# Nanobody mutants against Ignicoccus hospitalis nicotinamide-nucleotide adenylyltransferase

Target sequence: MRALFPGRFQPFHKGHLAVVKWSLERVDELVIVVGSAQESHTLQNPMTAGERVLAIRRALEDEGIDLRKVYIIPVPDILMNSAWVAHVRTYVPPFEAVVTRNPLVKVLFEEAGYEVLEPPPFGREKYVATNIRALMALGDPKWEEMVPRAVAEIIKELGIIRRMRELSKRD

Starting nanobody, numbered sequentially: EVQLVESGGGQVETGGSLRLSCQASGSVSSILREAWFRQRPGKEREFVATINLVEGEITYGSSVKGRFTISRDNAKSTVYLQMNSLKPEDTAVYYCYAFQRGGKSWGQGTQVTVSS

Predicted structure:
Amino acid sequence: MRALFPGRFQPFHKGHLAVVKWSLERVDELVIVVGSAQESHTLQNPMTAGERVLAIRRALEDEGIDLRKVYIIPVPDILMNSAWVAHVRTYVPPFEAVVTRNPLVKVLFEEAGYEVLEPPPFGREKYVATNIRALMALGDPKWEEMVPRAVAEIIKELGIIRRMRELSKRD
Amino acid sequence: EVQLVESGGGQVETGGSLRLSCQASGSVSSILREAWFRQRPGKEREFVATINLVEGEITYGSSVKGRFTISRDNAKSTVYLQMNSLKPEDTAVYYCYAFQRGGKSWGQGTQVTVSS
């Protein structure tokens, strides 16, 4: 049985990691769908899709997750929600379920005949990507406590914090 | 509301074949996906095969791929599992499953026993 786990992962955080572990207890393979793959170099979407793939892969390696059970696939956005499921199907191998708490994702995939696996909130009030990015833009190192260590290392190695500060400068 | 009734279970020798049936009744027009699961002795329930009635897609569990075939008679609201080249490790209770608008339904299960 194979499930999708869609998200932007800007950045991949500890809540996301908990969902990956929870999902792999319930399915044989997981497809991590890196959504909005076309977005980068903004305060809301600081990382490229390739940078997000690298960070996710490193986090899963550090956690001892069997990468033979995981796909990491970037998928660009489209304008029409009603076409989203067919669009995703173009990029991913055949699947039976989607892992999400997002109501729109639930409705779209259920209407297309896919089962929804709804994970516990795993401290999602602590691990809100908007708050993590706000701390990153401020240079406040507290953001490092909210992401897996490997993700923090990748973000620092790639200069993502400096990128975000440059993007917030005014004349 | 959807009710599911499985049939066709029984005993068979290694290398044999069985065909399971699952007839759905009630609000059958609400069914979006049908599937077969099984529970082998001492194991958790595992995915066997599914048919997506919206997208038309069929998928199989890795342990049964190439040996088992799922099909559906839409007029009878009946899903089938053709099981060929049966092995002792296919011994399990087989469950029919339907995913529908407003819920999920399980059959009571049918026993399949594959003898050496």

All structures and effects on binding were computed by prediction, and none was measured.

## V to G at position 54, E to G at 55, E to T at 57

In the nanobody's CDR2, V54 lay against target A112 and G113. E55 formed a salt bridge with target R89 and touched A112 and Y114, while E57 hydrogen-bonded to target Y114. The predicted verdict was a severely impaired binder. No reliable pose emerged, perhaps because the loop lost both packing and polar contacts. The starting design remained the template.

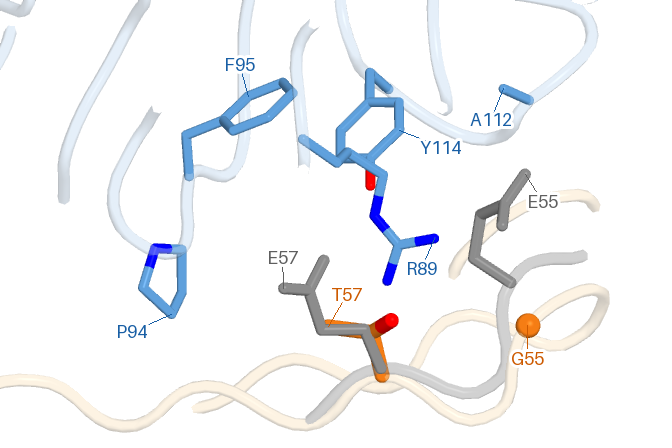
Nanobody positions 57 (E to T) and 55 (E to G), overlaid on the earlier pose, with old side chains gray, new ones orange and target R89, A112 and Y114 blue. In every panel, a dashed line is a polar contact in that particular model; the discussion ignores those that don't recur across predictions.

## V to R at position 54, E to S at 55, F to K at 99

V54 and E55 held the contacts above, and F99 in CDR3 grazed target E110, G113 and Y114. These mutations produced far weaker predicted binding. Placement became uncertain, possibly because two hydrophobic side chains had become charged.

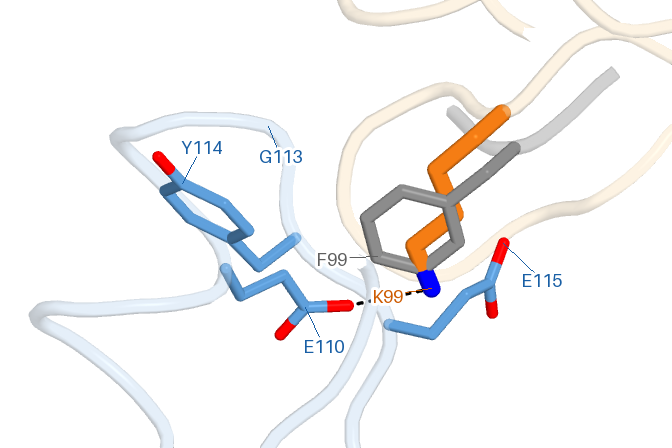
F to K at position 99, near target E110, G113 and Y114.

## L to I at position 32, N to L at 52, F to L at 99

L32 in CDR1, like F99, brushed target E110 and G113. N52 in CDR2 hydrogen-bonded to the target's A112 backbone and rested on G113. Scored against the target, the mutant showed a large loss in predicted affinity. Its pose was unresolved, plausibly because leucine's side chain cannot supply N52's hydrogen bond.

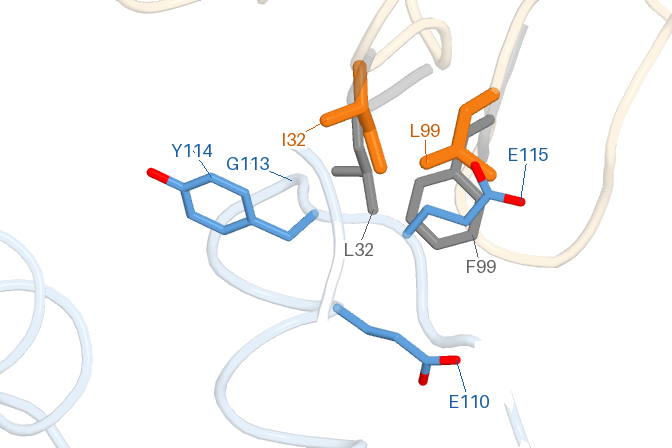
F to L at position 99 and L to I at 32, near target E110 and G113.

## E to V at position 55, Y to R at 97

E55 paired with target R89, and Y97 in CDR3 packed against and hydrogen-bonded to target E115. The predicted verdict was an improved binder, which became the template. V55 packed against R89, whose salt bridge passed to nanobody E57. R97 only grazed E115, but nanobody R33 now paired with it. Replacing an acid and adding a base may have suited this glutamate-rich surface, although neither mutation was tested alone.

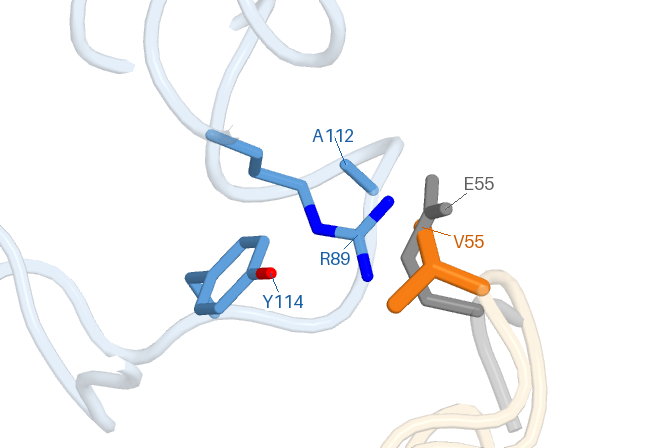
E to V at position 55, near target R89, A112 and Y114.

## L to Y at position 32, N to L at 52, T to K at 59

L32 lay at the margin of the interface, N52 now bonded to the backbone of both target A112 and G113, and T59 in CDR2 hydrogen-bonded to target E96. The outcome was much weaker modelled binding. No dependable pose was found, and losing N52's bonds was again a plausible cause.

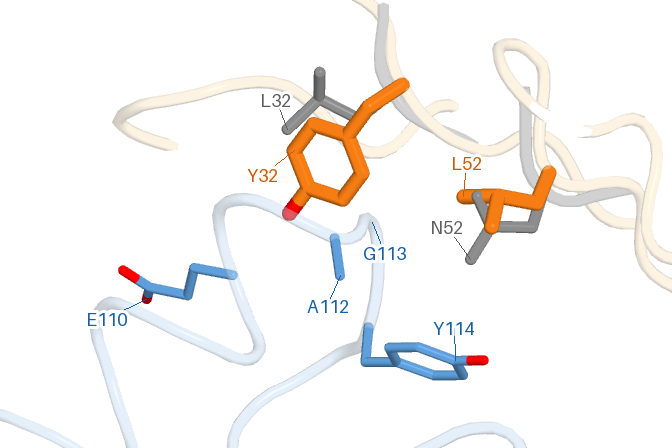
N to L at position 52 and L to Y at 32, overlaid on the earlier pose near target E110, A112 and G113.

## N to Y at position 52, V to Y at 55, E to M at 57

N52 held the target backbone, V55 touched target R89, and E57 linked target R89 and Y114. Predicted affinity fell steeply. The mutant could not be placed reliably; the rings may have crowded CDR2 while methionine removed the salt bridge.

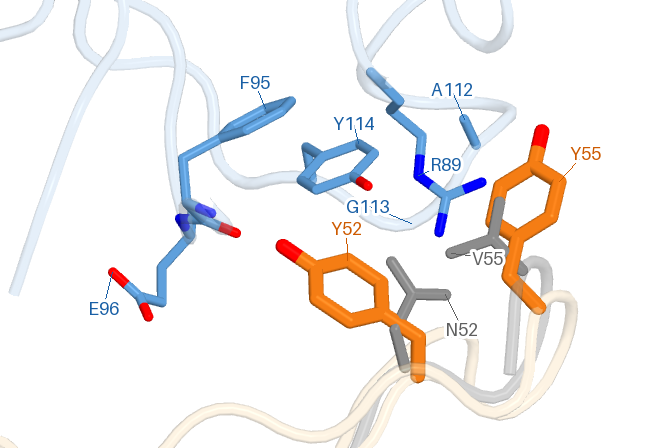
V to Y at position 55 and N to Y at 52, overlaid on the earlier pose near target R89, A112 and G113.

## T to Y at position 50, V to Y at 55, E to D at 57

T50 in CDR2 skimmed target E96, while V55 and E57 met target R89. The mutant was predicted to be a badly impaired binder. Its pose was uncertain. Aspartate kept the charge but perhaps lacked the reach, and the tyrosines added bulk.

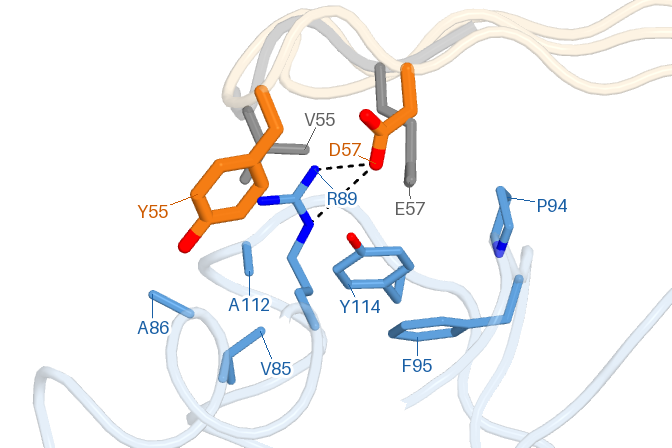
V to Y at position 55 and E to D at 57, near target R89 and Y114.

## E to D at position 57, T to H at 59, R to K at 97

E57 engaged target R89 and Y114, T59 bonded to target E96, and R97 grazed target E115. These mutations yielded far weaker computed binding. No trustworthy pose remained although the charges were preserved, suggesting that side-chain length and shape mattered.

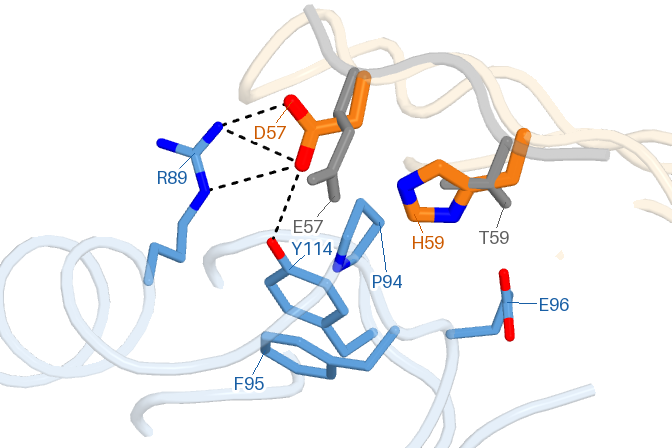
T to H at position 59 and E to D at 57, near target R89, E96 and Y114.

## V to F at position 54, E to Y at 57

V54 rested on target A112, and E57 paired with target R89. The mutant suffered a large loss in expected affinity. It had no settled pose, possibly reflecting aromatic bulk and the missing salt bridge.

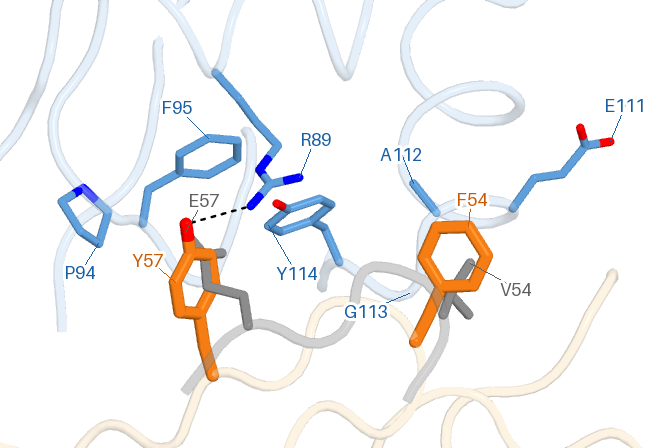
E to Y at position 57 and V to F at 54, near target R89, A112 and Y114.

## N to E at position 52, V to P at 54, R to Y at 101

N52 and V54 met target A112, and R101 in CDR3 lightly touched target E111. The prediction was a greatly impaired binder. Placement was unreliable. Charged glutamate cannot donate hydrogen bonds to backbone carbonyls, and proline may have distorted the loop.

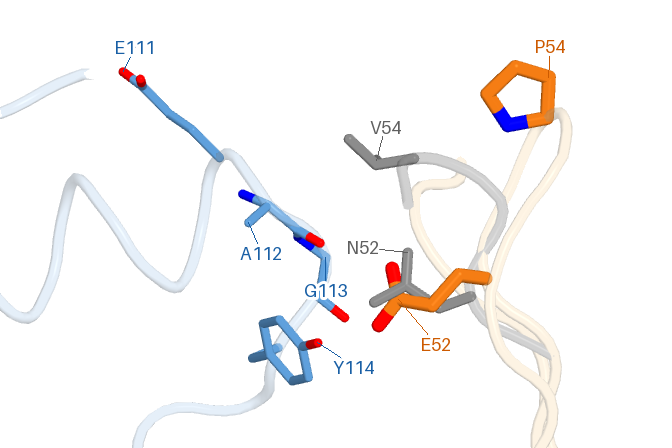
N to E at position 52 and V to P at 54, overlaid on the earlier pose near target A112 and G113.

## L to F at position 32, R to D at 33, V to I at 54

L32 skimmed target E110 and G113, and V54 touched target A112. R33 in CDR1 bonded to the target's G113 backbone and paired with E115. Much weaker predicted binding resulted. No clear pose was obtained, perhaps because the target's glutamates repelled D33.

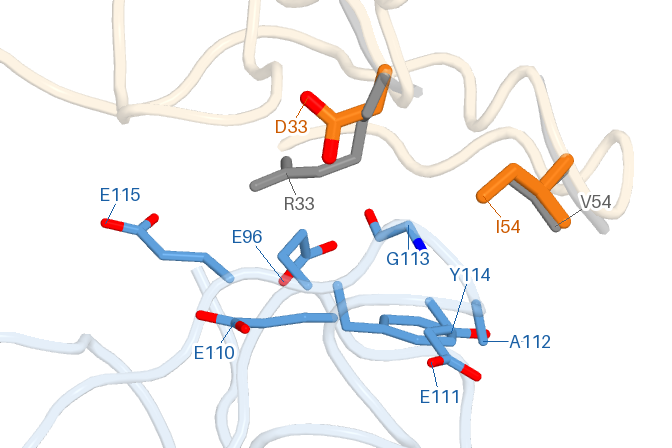
R to D at position 33 and V to I at 54, overlaid on the earlier pose near target A112, G113 and E115.

## N to S at position 52, F to L at 99

N52 gripped the target backbone, and F99 now lay against target E115. Modelled affinity dropped sharply. The pose was undetermined; serine may have been too short to reproduce asparagine's two bonds.

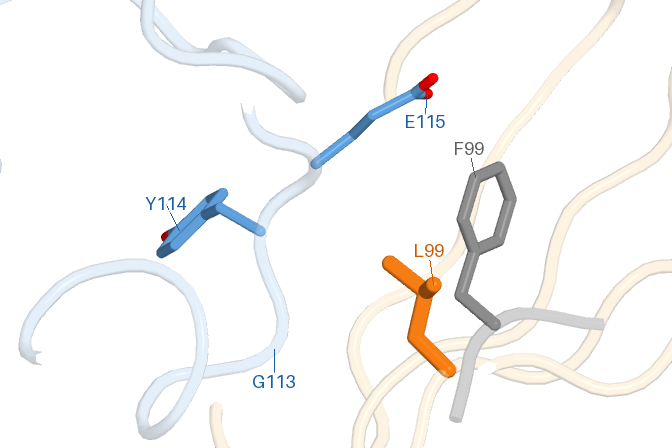
F to L at position 99, near target G113, Y114 and E115.

## L to K at position 32, R to I at 101, G to I at 103

L32 grazed target E110 and G113, R101 grazed target E111, and G103 in CDR3 had no lasting contact. The mutant was predicted to be an improved binder and became the template. I101 packed against E110 and E111, while K32 stayed peripheral and I103 made no stable contact. Nanobody K104 gained packing with target E115 and a hydrogen bond to the V116 backbone. Closer CDR3 packing may have helped, but no mutation was isolated.

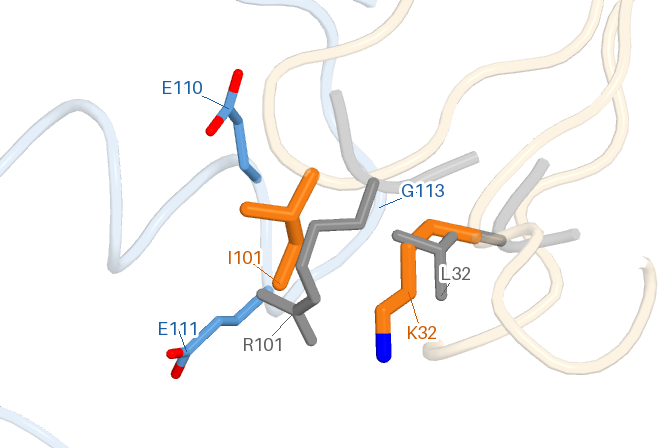
L to K at position 32 and R to I at 101, near target E110, E111 and G113.

## V to L at position 54, T to N at 59

V54 sat on target A112, and T59 bonded to target E96. These mutations gave far weaker expected binding. No credible pose emerged. Both removed a β-branched side chain, which may have altered the fit of CDR2.

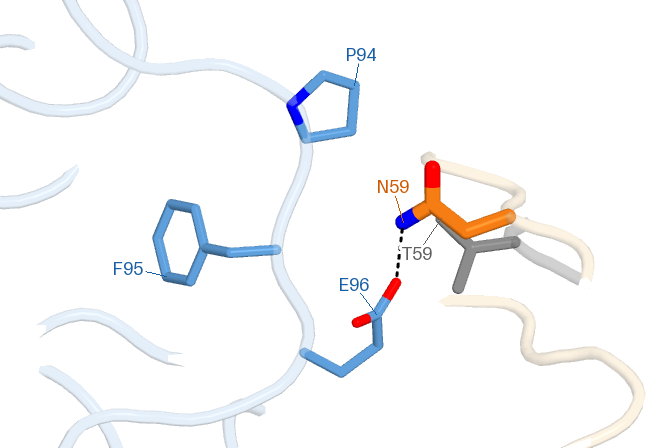
T to N at position 59, near target P94, F95 and E96.

## R to S at position 33, V to I at 54, F to L at 99

R33 packed on target G113, bonded to its backbone and paired with target E115. V54 touched target A112, and F99 touched E115. The mutant showed a large gain in predicted affinity and became the template. S33 kept the backbone bond, I54 and L99 kept their predecessors' packing, and nanobody R97 now formed a salt bridge with E115. K104 lost its bond to target V116.

The contacts did not readily explain so large a gain, though smaller residues at 33 and 99 may have eased crowding. I54 and L99 had appeared in poorly ranked mutants on earlier templates, which cast suspicion on the accompanying mutations, notably at 33 and 52.

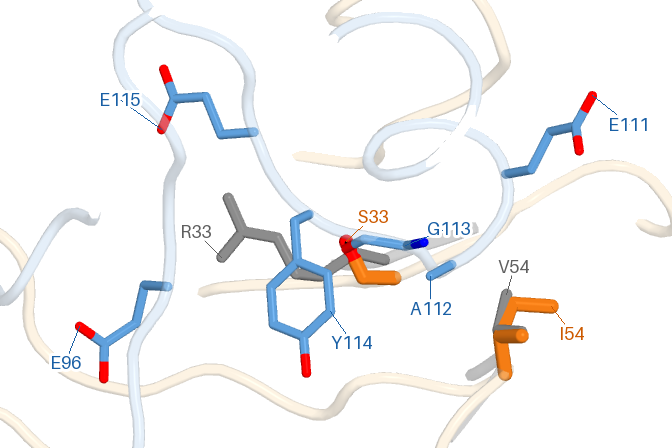
R to S at position 33 and V to I at 54, near target A112, G113 and E115.

## N to Q at position 52, T to L at 59, R to N at 97

N52 bonded to the backbone of target A112 and G113, T59 to target E96, and R97 to target E115. The predicted verdict was a severely impaired binder. Q52 merely packed against target Y114, L59 lay against target P94 and E96, and N97 had no persistent contact. New contacts from nanobody S33 to target G113 and from the G102 backbone to target E110 apparently could not offset the lost polar bonds.

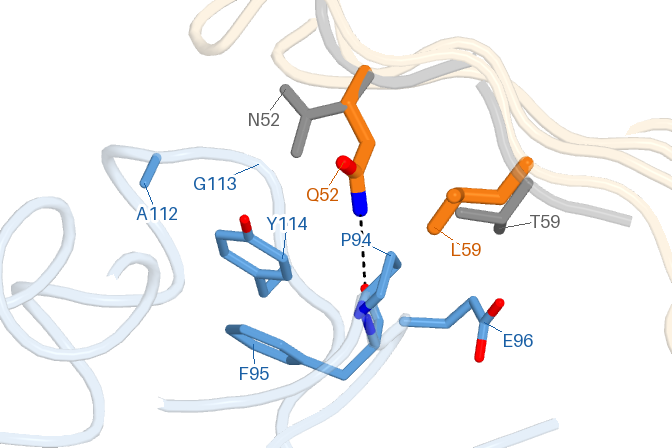
N to Q at position 52 and T to L at 59, near target E96, A112, G113 and Y114.

## Final design and the target's preferences

The best design carried K32, S33, I54, V55, R97, L99, I101 and I103. It had a confidently modelled interface and far stronger predicted binding than the starting nanobody.

Final sequence: EVQLVESGGGQVETGGSLRLSCQASGSVSSIKSEAWFRQRPGKEREFVATINLIVGEITYGSSVKGRFTISRDNAKSTVYLQMNSLKPEDTAVYYCRALQIGIKSWGQGTQVTVSS

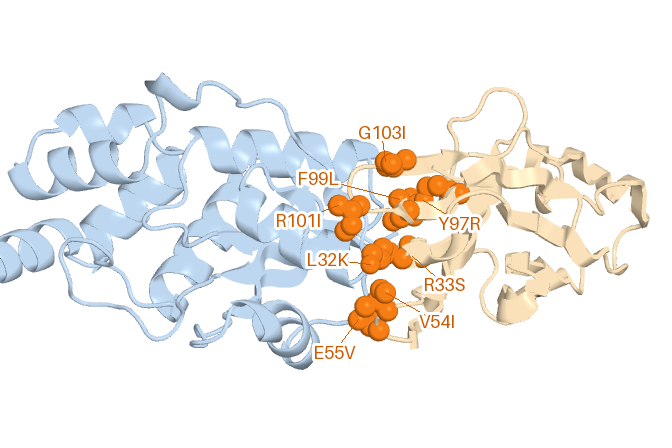
The final complex, with the target pale blue, the nanobody pale orange and side chains differing from the start as orange spheres.

The predictions favored a precisely fitted polar core in CDR2: N52 for the target's A112 and G113 backbone, E57 for target R89 and T59 for target E96. Every mutant that altered one of these fared far worse, although each carried other mutations too. A neutral serine at 33 sufficed to bond to the target's G113 backbone, and basic R97 and K104 complemented target E115.

Around this core, the predictions favored aliphatic side chains: I54 on target A112, V55 on R89, L99 on E115 and I101 on E110 and E111. Framework F47 stayed against target M1 and E96. They argued against new aromatic bulk, glycine or proline in CDR2, acids at 33 or 52, and even conservative substitutions at 52, 57 and 59.